Engineer: The target is the bacterial nucleoside-triphosphatase THEP1: MVRPTDSLVESRPHLLITGRPGVGKTTLIRQVAERLAPHAAGFYTLEVRDAAGHRVGFEIVTLDGERRLLAHVNLQTPYRVSRYGVDVRAMDAVAVAALERGLTEPSIAFLIVDEIARMELFSRAFVRALERALLSPKRLIATLQQSAHPVIERIRARDDVELWELTPANRSTMLARVLERVNPSPR

The starting minibinder is: MDERAFYNLRYMTPEMRRFFLEFLREARRKSGKKEFTEDELEDLFMIFLNIYFQAKDEKGEDDDDR

In silico complex, binder last:
Amino acid sequence: MVRPTDSLVESRPHLLITGRPGVGKTTLIRQVAERLAPHAAGFYTLEVRDAAGHRVGFEIVTLDGERRLLAHVNLQTPYRVSRYGVDVRAMDAVAVAALERGLTEPSIAFLIVDEIARMELFSRAFVRALERALLSPKRLIATLQQSAHPVIERIRARDDVELWELTPANRSTMLARVLERVNPSPR
Amino acid sequence: MDERAFYNLRYMTPEMRRFFLEFLREARRKSGKKEFTEDELEDLFMIFLNIYFQAKDEKGEDDDDR
Repeated sequence: MVRPTDSLVESRPHLLITGRPGVGKTTLIRQVAERLAPHAAGFYTLEVRDAAGHRVGFEIVTLDGERRLLAHVNLQTPYRVSRYGVDVRAMDAVAVAALERGLTEPSIAFLIVDEIARMELFSRAFVRALERALLSPKRLIATLQQSAHPVIERIRARDDVELWELTPANRSTMLARVLERVNPSPR
Repeated sequence: MDERAFYNLRYMTPEMRRFFLEFLREARRKSGKKEFTEDELEDLFMIFLNIYFQAKDEKGEDDDDR
């Protein structure tokens, strides 16, 4: 194995996974979180589809199973991304709460965020929780939207984050690569 | 003051920065306020980003899934 030394891992404890929409970022980060259990806390955002299979929204799902609608084509809210109205209170009540529990729980070493993206970033509480996560001794593992959003640019510019791109070409090996980086002890 | 606040111009593209500063100028004119509190600036920043990115969505410049 020819990887950076432990000193490089210590200088960049946080791992961000970027990639084009639909490349499999959520699948990857869920697989990573499964392998880190029970030492991981946080949330995913999953697609909501109607009976015909059309995507109509997004749902927050925490690692401990709490669910809450985040965005939907039928939500009438001040904040919108594309055709979806965004319920910022859902971020505050569920996603941020899950991160904050992980930040304070001694048995949690990894914070899982899927995704740092426009919908989630309407929550000021989420941005503040992210900053606390980045300053904490815990390791953030997150997916990151490809966007010129100023908060995303600020996070990307940090010296303590490592940014990897998930592509069709590297998708089949990325899980192993992530696990070697963040949890090198397979036992 | 935290330099990592949402209104930090350093992390905006030149285009976004110009539109944000114009947005703030108009917000001052409409409100009559000379200064905004930090909370008000964060709210205005979020409102601005909502408008800015919706305009990009309409032109198909930013895409899609989320």

Analyst: Every structure and outcome here is computed rather than measured, with effects drawn from comparing predicted interfaces.

Engineer: What does the binder substitution E42L do to the strength of the complex?

Analyst: It is predicted to weaken it. E42, in the binder's second helix, forms salt bridges with target R124 and R128. Leucine still touches R124 but cannot pair with either charge, which probably explains the loss.

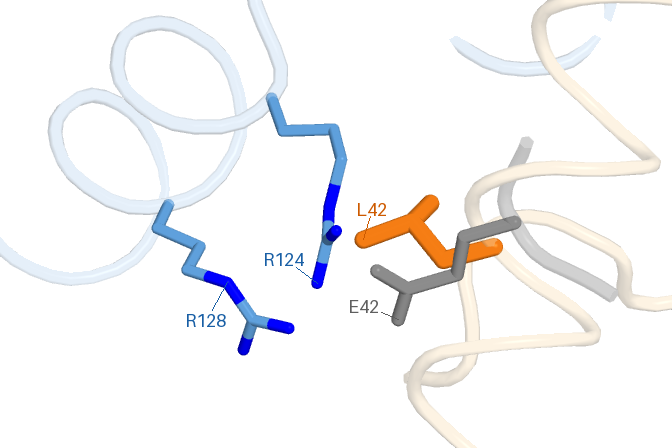
E42L beside target R124 and R128, with the old side chain gray, the new one orange and target residues blue. In every panel, a dashed line is a polar contact in that particular model; the description keeps to bonds found in a majority of the models.

Engineer: Does the F53M variant retain less affinity than the baseline?

Analyst: Yes, far less in the prediction. Further along that helix, F53 rests against target R118 and H149. Methionine keeps only H149, suggesting that a flat ring suits the arginine better than a flexible chain.

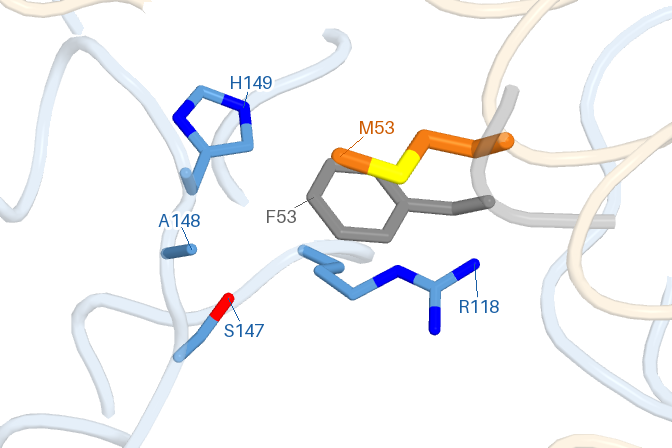
F53M with target R118, S147, A148 and H149.

Engineer: Do L49W, N50V and R66F together do anything to binding?

Analyst: Yes, they sharply weaken predicted binding, leaving no reliable placement. Originally, L49 meets target H149 and P150, N50 hydrogen-bonds to the backbone of target P78 and R80, and terminal R66 pairs with target E115 and E120. No single substitution can be blamed.

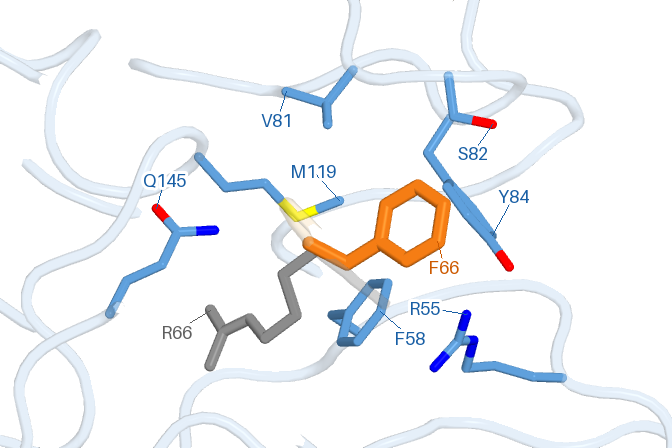
R66F with nearby target residues, including F58, M119 and Q145.

Engineer: Would M46V leave the binder binding any differently?

Analyst: Yes, more strongly in the model, so it becomes the baseline. Valine keeps methionine's contacts with target F122 and R124 and adds Y79. A compact hydrophobic side chain may let the second helix sit more snugly.

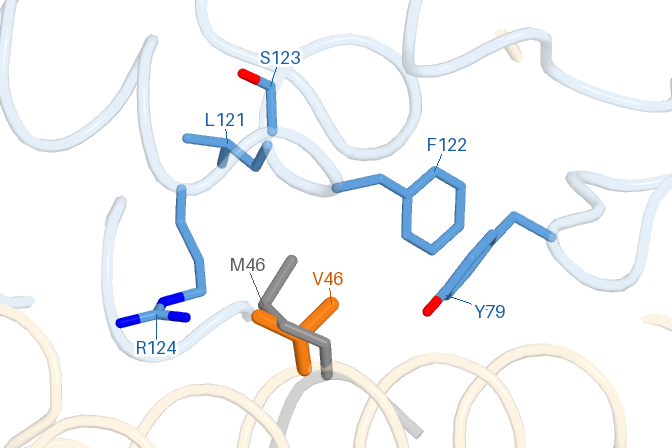
M46V with target Y79, L121, F122, S123 and R124.

Engineer: What does N50Y do to the complex?

Analyst: The prediction is a weaker complex. Tyrosine lies against target Y79, R80 and F122 without asparagine's backbone hydrogen bonds, and binder D57 loses target S82. The bulky ring may disturb the helix's seating, despite new polar contacts in the binder's tail.

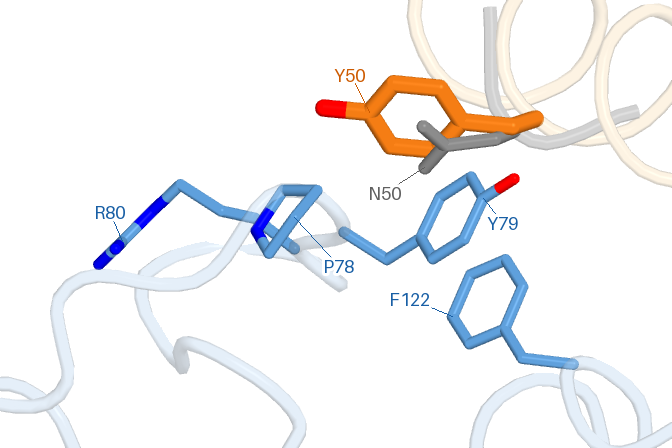
N50Y with target P78, Y79, R80 and F122.

Engineer: Does the N8W variant retain less affinity?

Analyst: No, it is predicted to hold more, and it is carried forward. N8, in the binder's opening loop, has no lasting contact. Tryptophan reaches target P150, V151 and R154, plausibly covering nonpolar surface, while binder Y7 gains a hydrogen bond to R154.

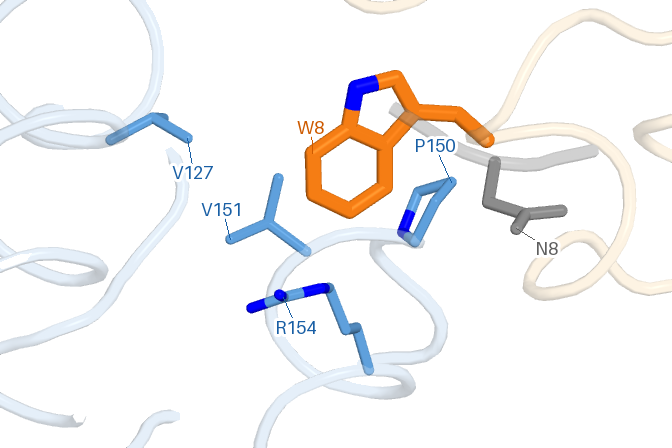
N8W with target V127, P150, V151 and R154.

Engineer: Does D63E do anything to binding at all?

Analyst: Not really, it is modelled as neutral, so D63 stays. This tail residue only grazes target R55, R83 and Y84, and glutamate finds no steady partner.

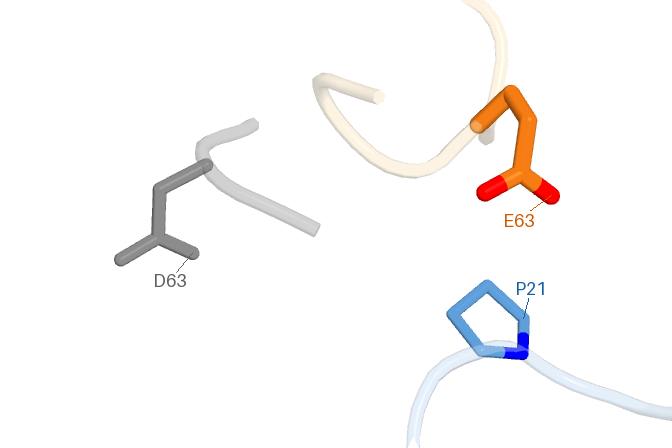
D63E near target P21, with the old binder laid onto the new pose.

Engineer: Would D43A leave it binding any differently?

Analyst: Yes, much more weakly by prediction, with no dependable arrangement of the complex. Alanine removes the second-helix aspartate's salt bridge to target R124, which looks like an anchor.

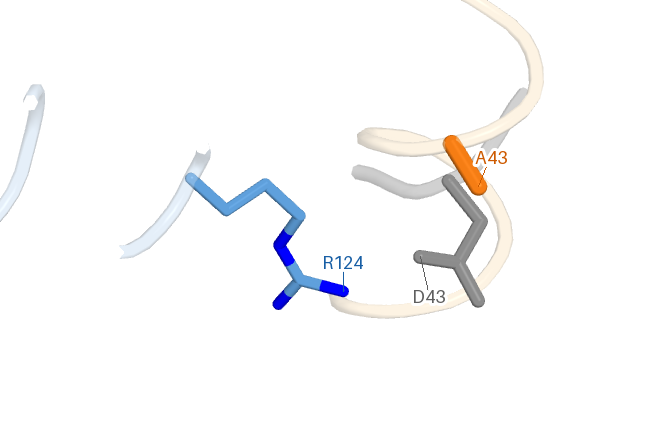
D43A beside target R124, with the variant laid onto the earlier design's pose.

Engineer: What do I47Y, D57Q and D65S do to the complex?

Analyst: They greatly weaken it in the model, and its placement becomes uncertain. Binder I47 and D65 only brush the target, whereas D57 bonds to the backbone of target S82 and pairs with R118. Losing that charge is a plausible cause, but it isn't isolated.

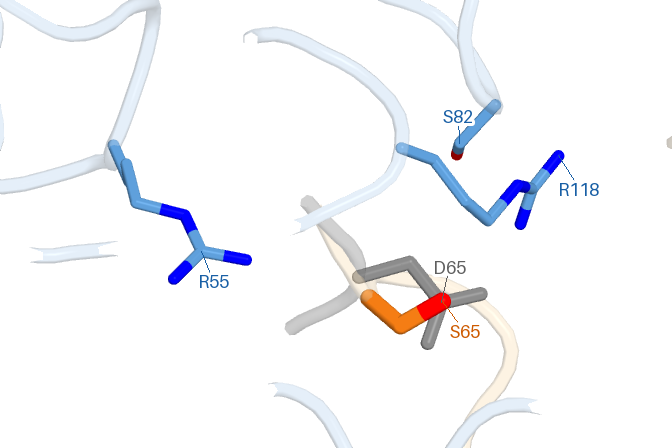
D65S with target R55, S82 and R118.

Engineer: Does the F45I variant retain less affinity?

Analyst: Yes, predicted affinity falls steeply, and no trustworthy pose emerges. In the second helix, F45 lies against target P150. Aromatic rings stack well on proline, which the shorter, branched isoleucine presumably cannot match.

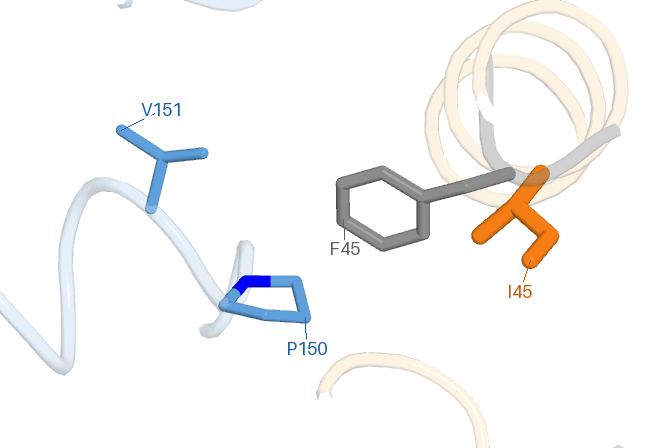
F45I with target P150 and V151.

Engineer: Do Y7P, D57E and D63E together affect binding?

Analyst: Yes, modelled binding is far weaker, with no settled pose. Proline removes the tyrosine that hydrogen-bonds to target R154, and glutamate lengthens the side chain serving target S82 and R118. D63E was neutral alone, so suspicion falls on the others.

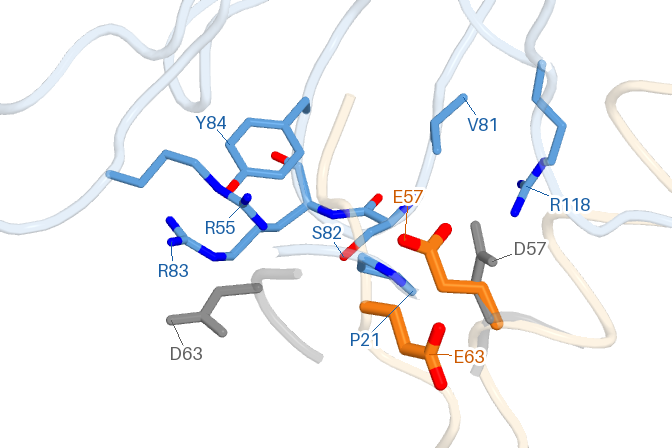
D57E and D63E near target R55, S82 and R118, with the variant laid onto the earlier design's pose.

Engineer: Would D57E alone leave it binding any differently?

Analyst: Yes, far more weakly in the prediction, again without a reliable placement. The charge is unchanged, so aspartate's shorter reach seems necessary to engage both the target's S82 backbone and R118.

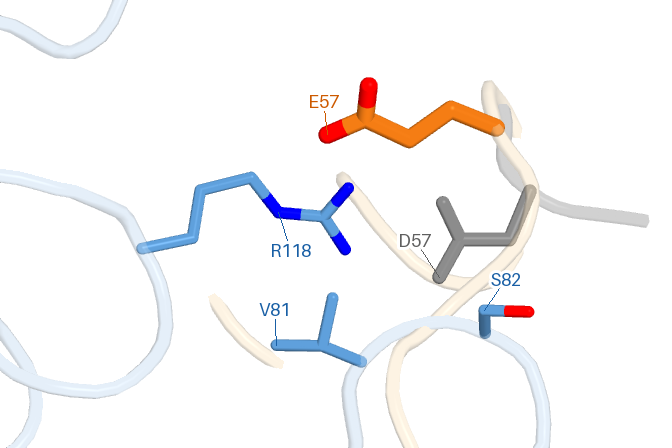
D57E with target V81, S82 and R118, with the variant laid onto the earlier design's pose.

Engineer: What does E38A do to the strength of the complex?

Analyst: Nothing notable is predicted, and E38 stays. Neither side chain makes lasting target contact from this spot on the second helix.

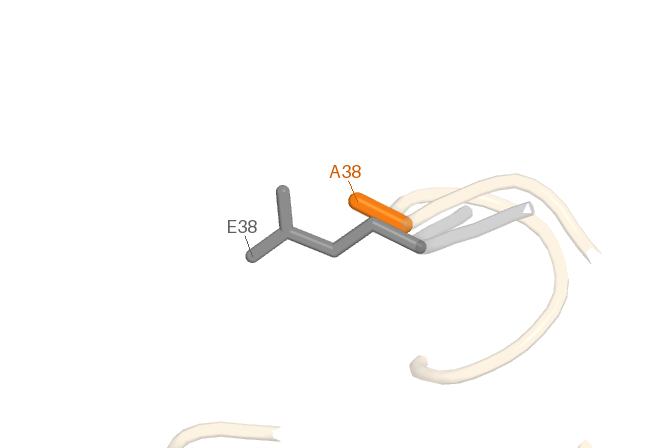
E38A, with no target residue close enough to draw.

Engineer: Does the variant with Y7F, D39E and D63E retain less affinity?

Analyst: Yes, much less is expected. Binder E39 keeps the salt bridge to target R124, and E63 remains peripheral. Lacking a hydroxyl, F7 leaves target R154 for V127, R128 and E131, while binder W8 loses P150 and R154. That loop rearrangement may be the cost, though Y7F is not tested alone.

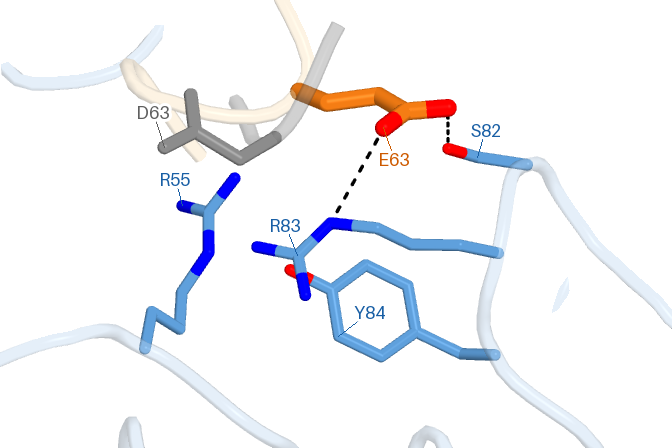
D63E with target R55, S82, R83 and Y84.

Engineer: Do M16I, E42D and D57S do anything to binding?

Analyst: Yes, they weaken it greatly in the model, and the pose shifts. Binder I16 still meets target P150 and D42 pairs with R124, but S57 loses S82 and R118, and the opening loop loses contacts too. This fits a need for D57 without proving it.

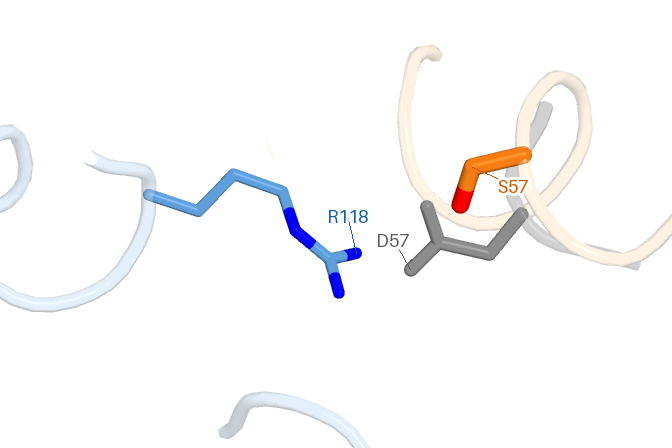
D57S near target R118, with the old binder laid onto the new pose.

Engineer: Would W8E, M16Q and D62I leave it binding any differently?

Analyst: Yes, more strongly by prediction, making this the baseline. Binder E8 trades tryptophan's contacts with target P150 and V151 for a salt bridge to R154. Q16, in the first helix, keeps P150 and adds a hydrogen bond to the target's A148 backbone. I62 skims target R118, where D62 had no steady partner. The new polar bonds may help, but credit cannot be divided.

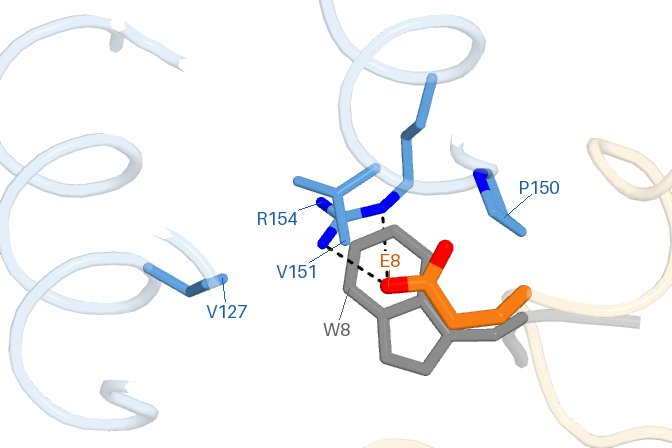
W8E with target V127, P150, V151 and R154.

Engineer: What does N50G do to the complex?

Analyst: Predicted strength hardly changes, so N50 stays. Glycine gives up the bonds to target P78 and R80 and only grazes F122. Those bonds appear dispensable, pointing to bulk as tyrosine's earlier problem.

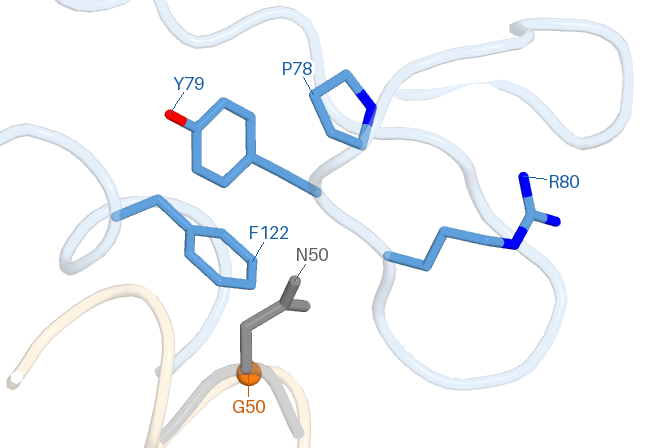
N50G with target P78, Y79, R80 and F122.

Engineer: Does the R66Y variant retain less affinity?

Analyst: No, about the same in the model, and R66 stays. Tyrosine loses the salt bridges to target E115 and E120 but keeps F58, adds V81 and M119, and makes a backbone hydrogen bond with R55. The rearranged tail seems to compensate.

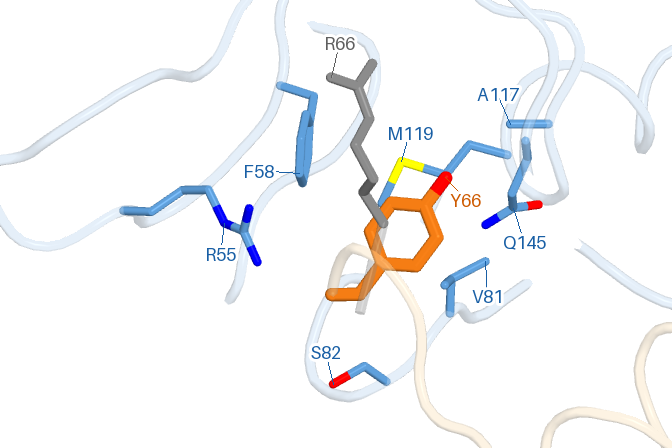
R66Y with nearby target residues, including R55, F58, V81 and M119.

Engineer: Which design is best overall?

Analyst: The one carrying N8E, M16Q, M46V and D62I relative to the start. It is predicted to bind far better, with a confidently modelled interface: MDERAFYELRYMTPEQRRFFLEFLREARRKSGKKEFTEDELEDLFVIFLNIYFQAKDEKGEIDDDR

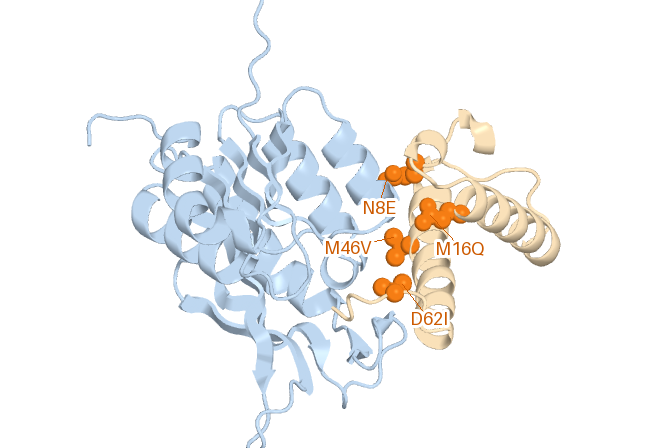
The final complex, with the target pale blue, the binder pale orange and side chains differing from the start as orange spheres.

Engineer: What does this target want from a binder?

Analyst: The predictions favor acidic side chains facing its arginines: binder D43 and E42 at target R124, and specifically aspartate at 57 for target R118 and S82. They favor aromatic rings at binder 45 and 53, against target P150 and R118/H149 respectively, and a compact valine at 46 beside target F122.

At binder position 8, they favor a side chain that reaches target R154, either tryptophan or, alongside Q16 and I62, glutamate. Keeping Y7 looks prudent, though it only changes in combinations. Binder positions 38, 63 and 66 tolerate the single substitutions tried.

The predictions argue against removing the charge at 42 or 43, lengthening D57, giving up either aromatic ring, or placing a bulky side chain at 50.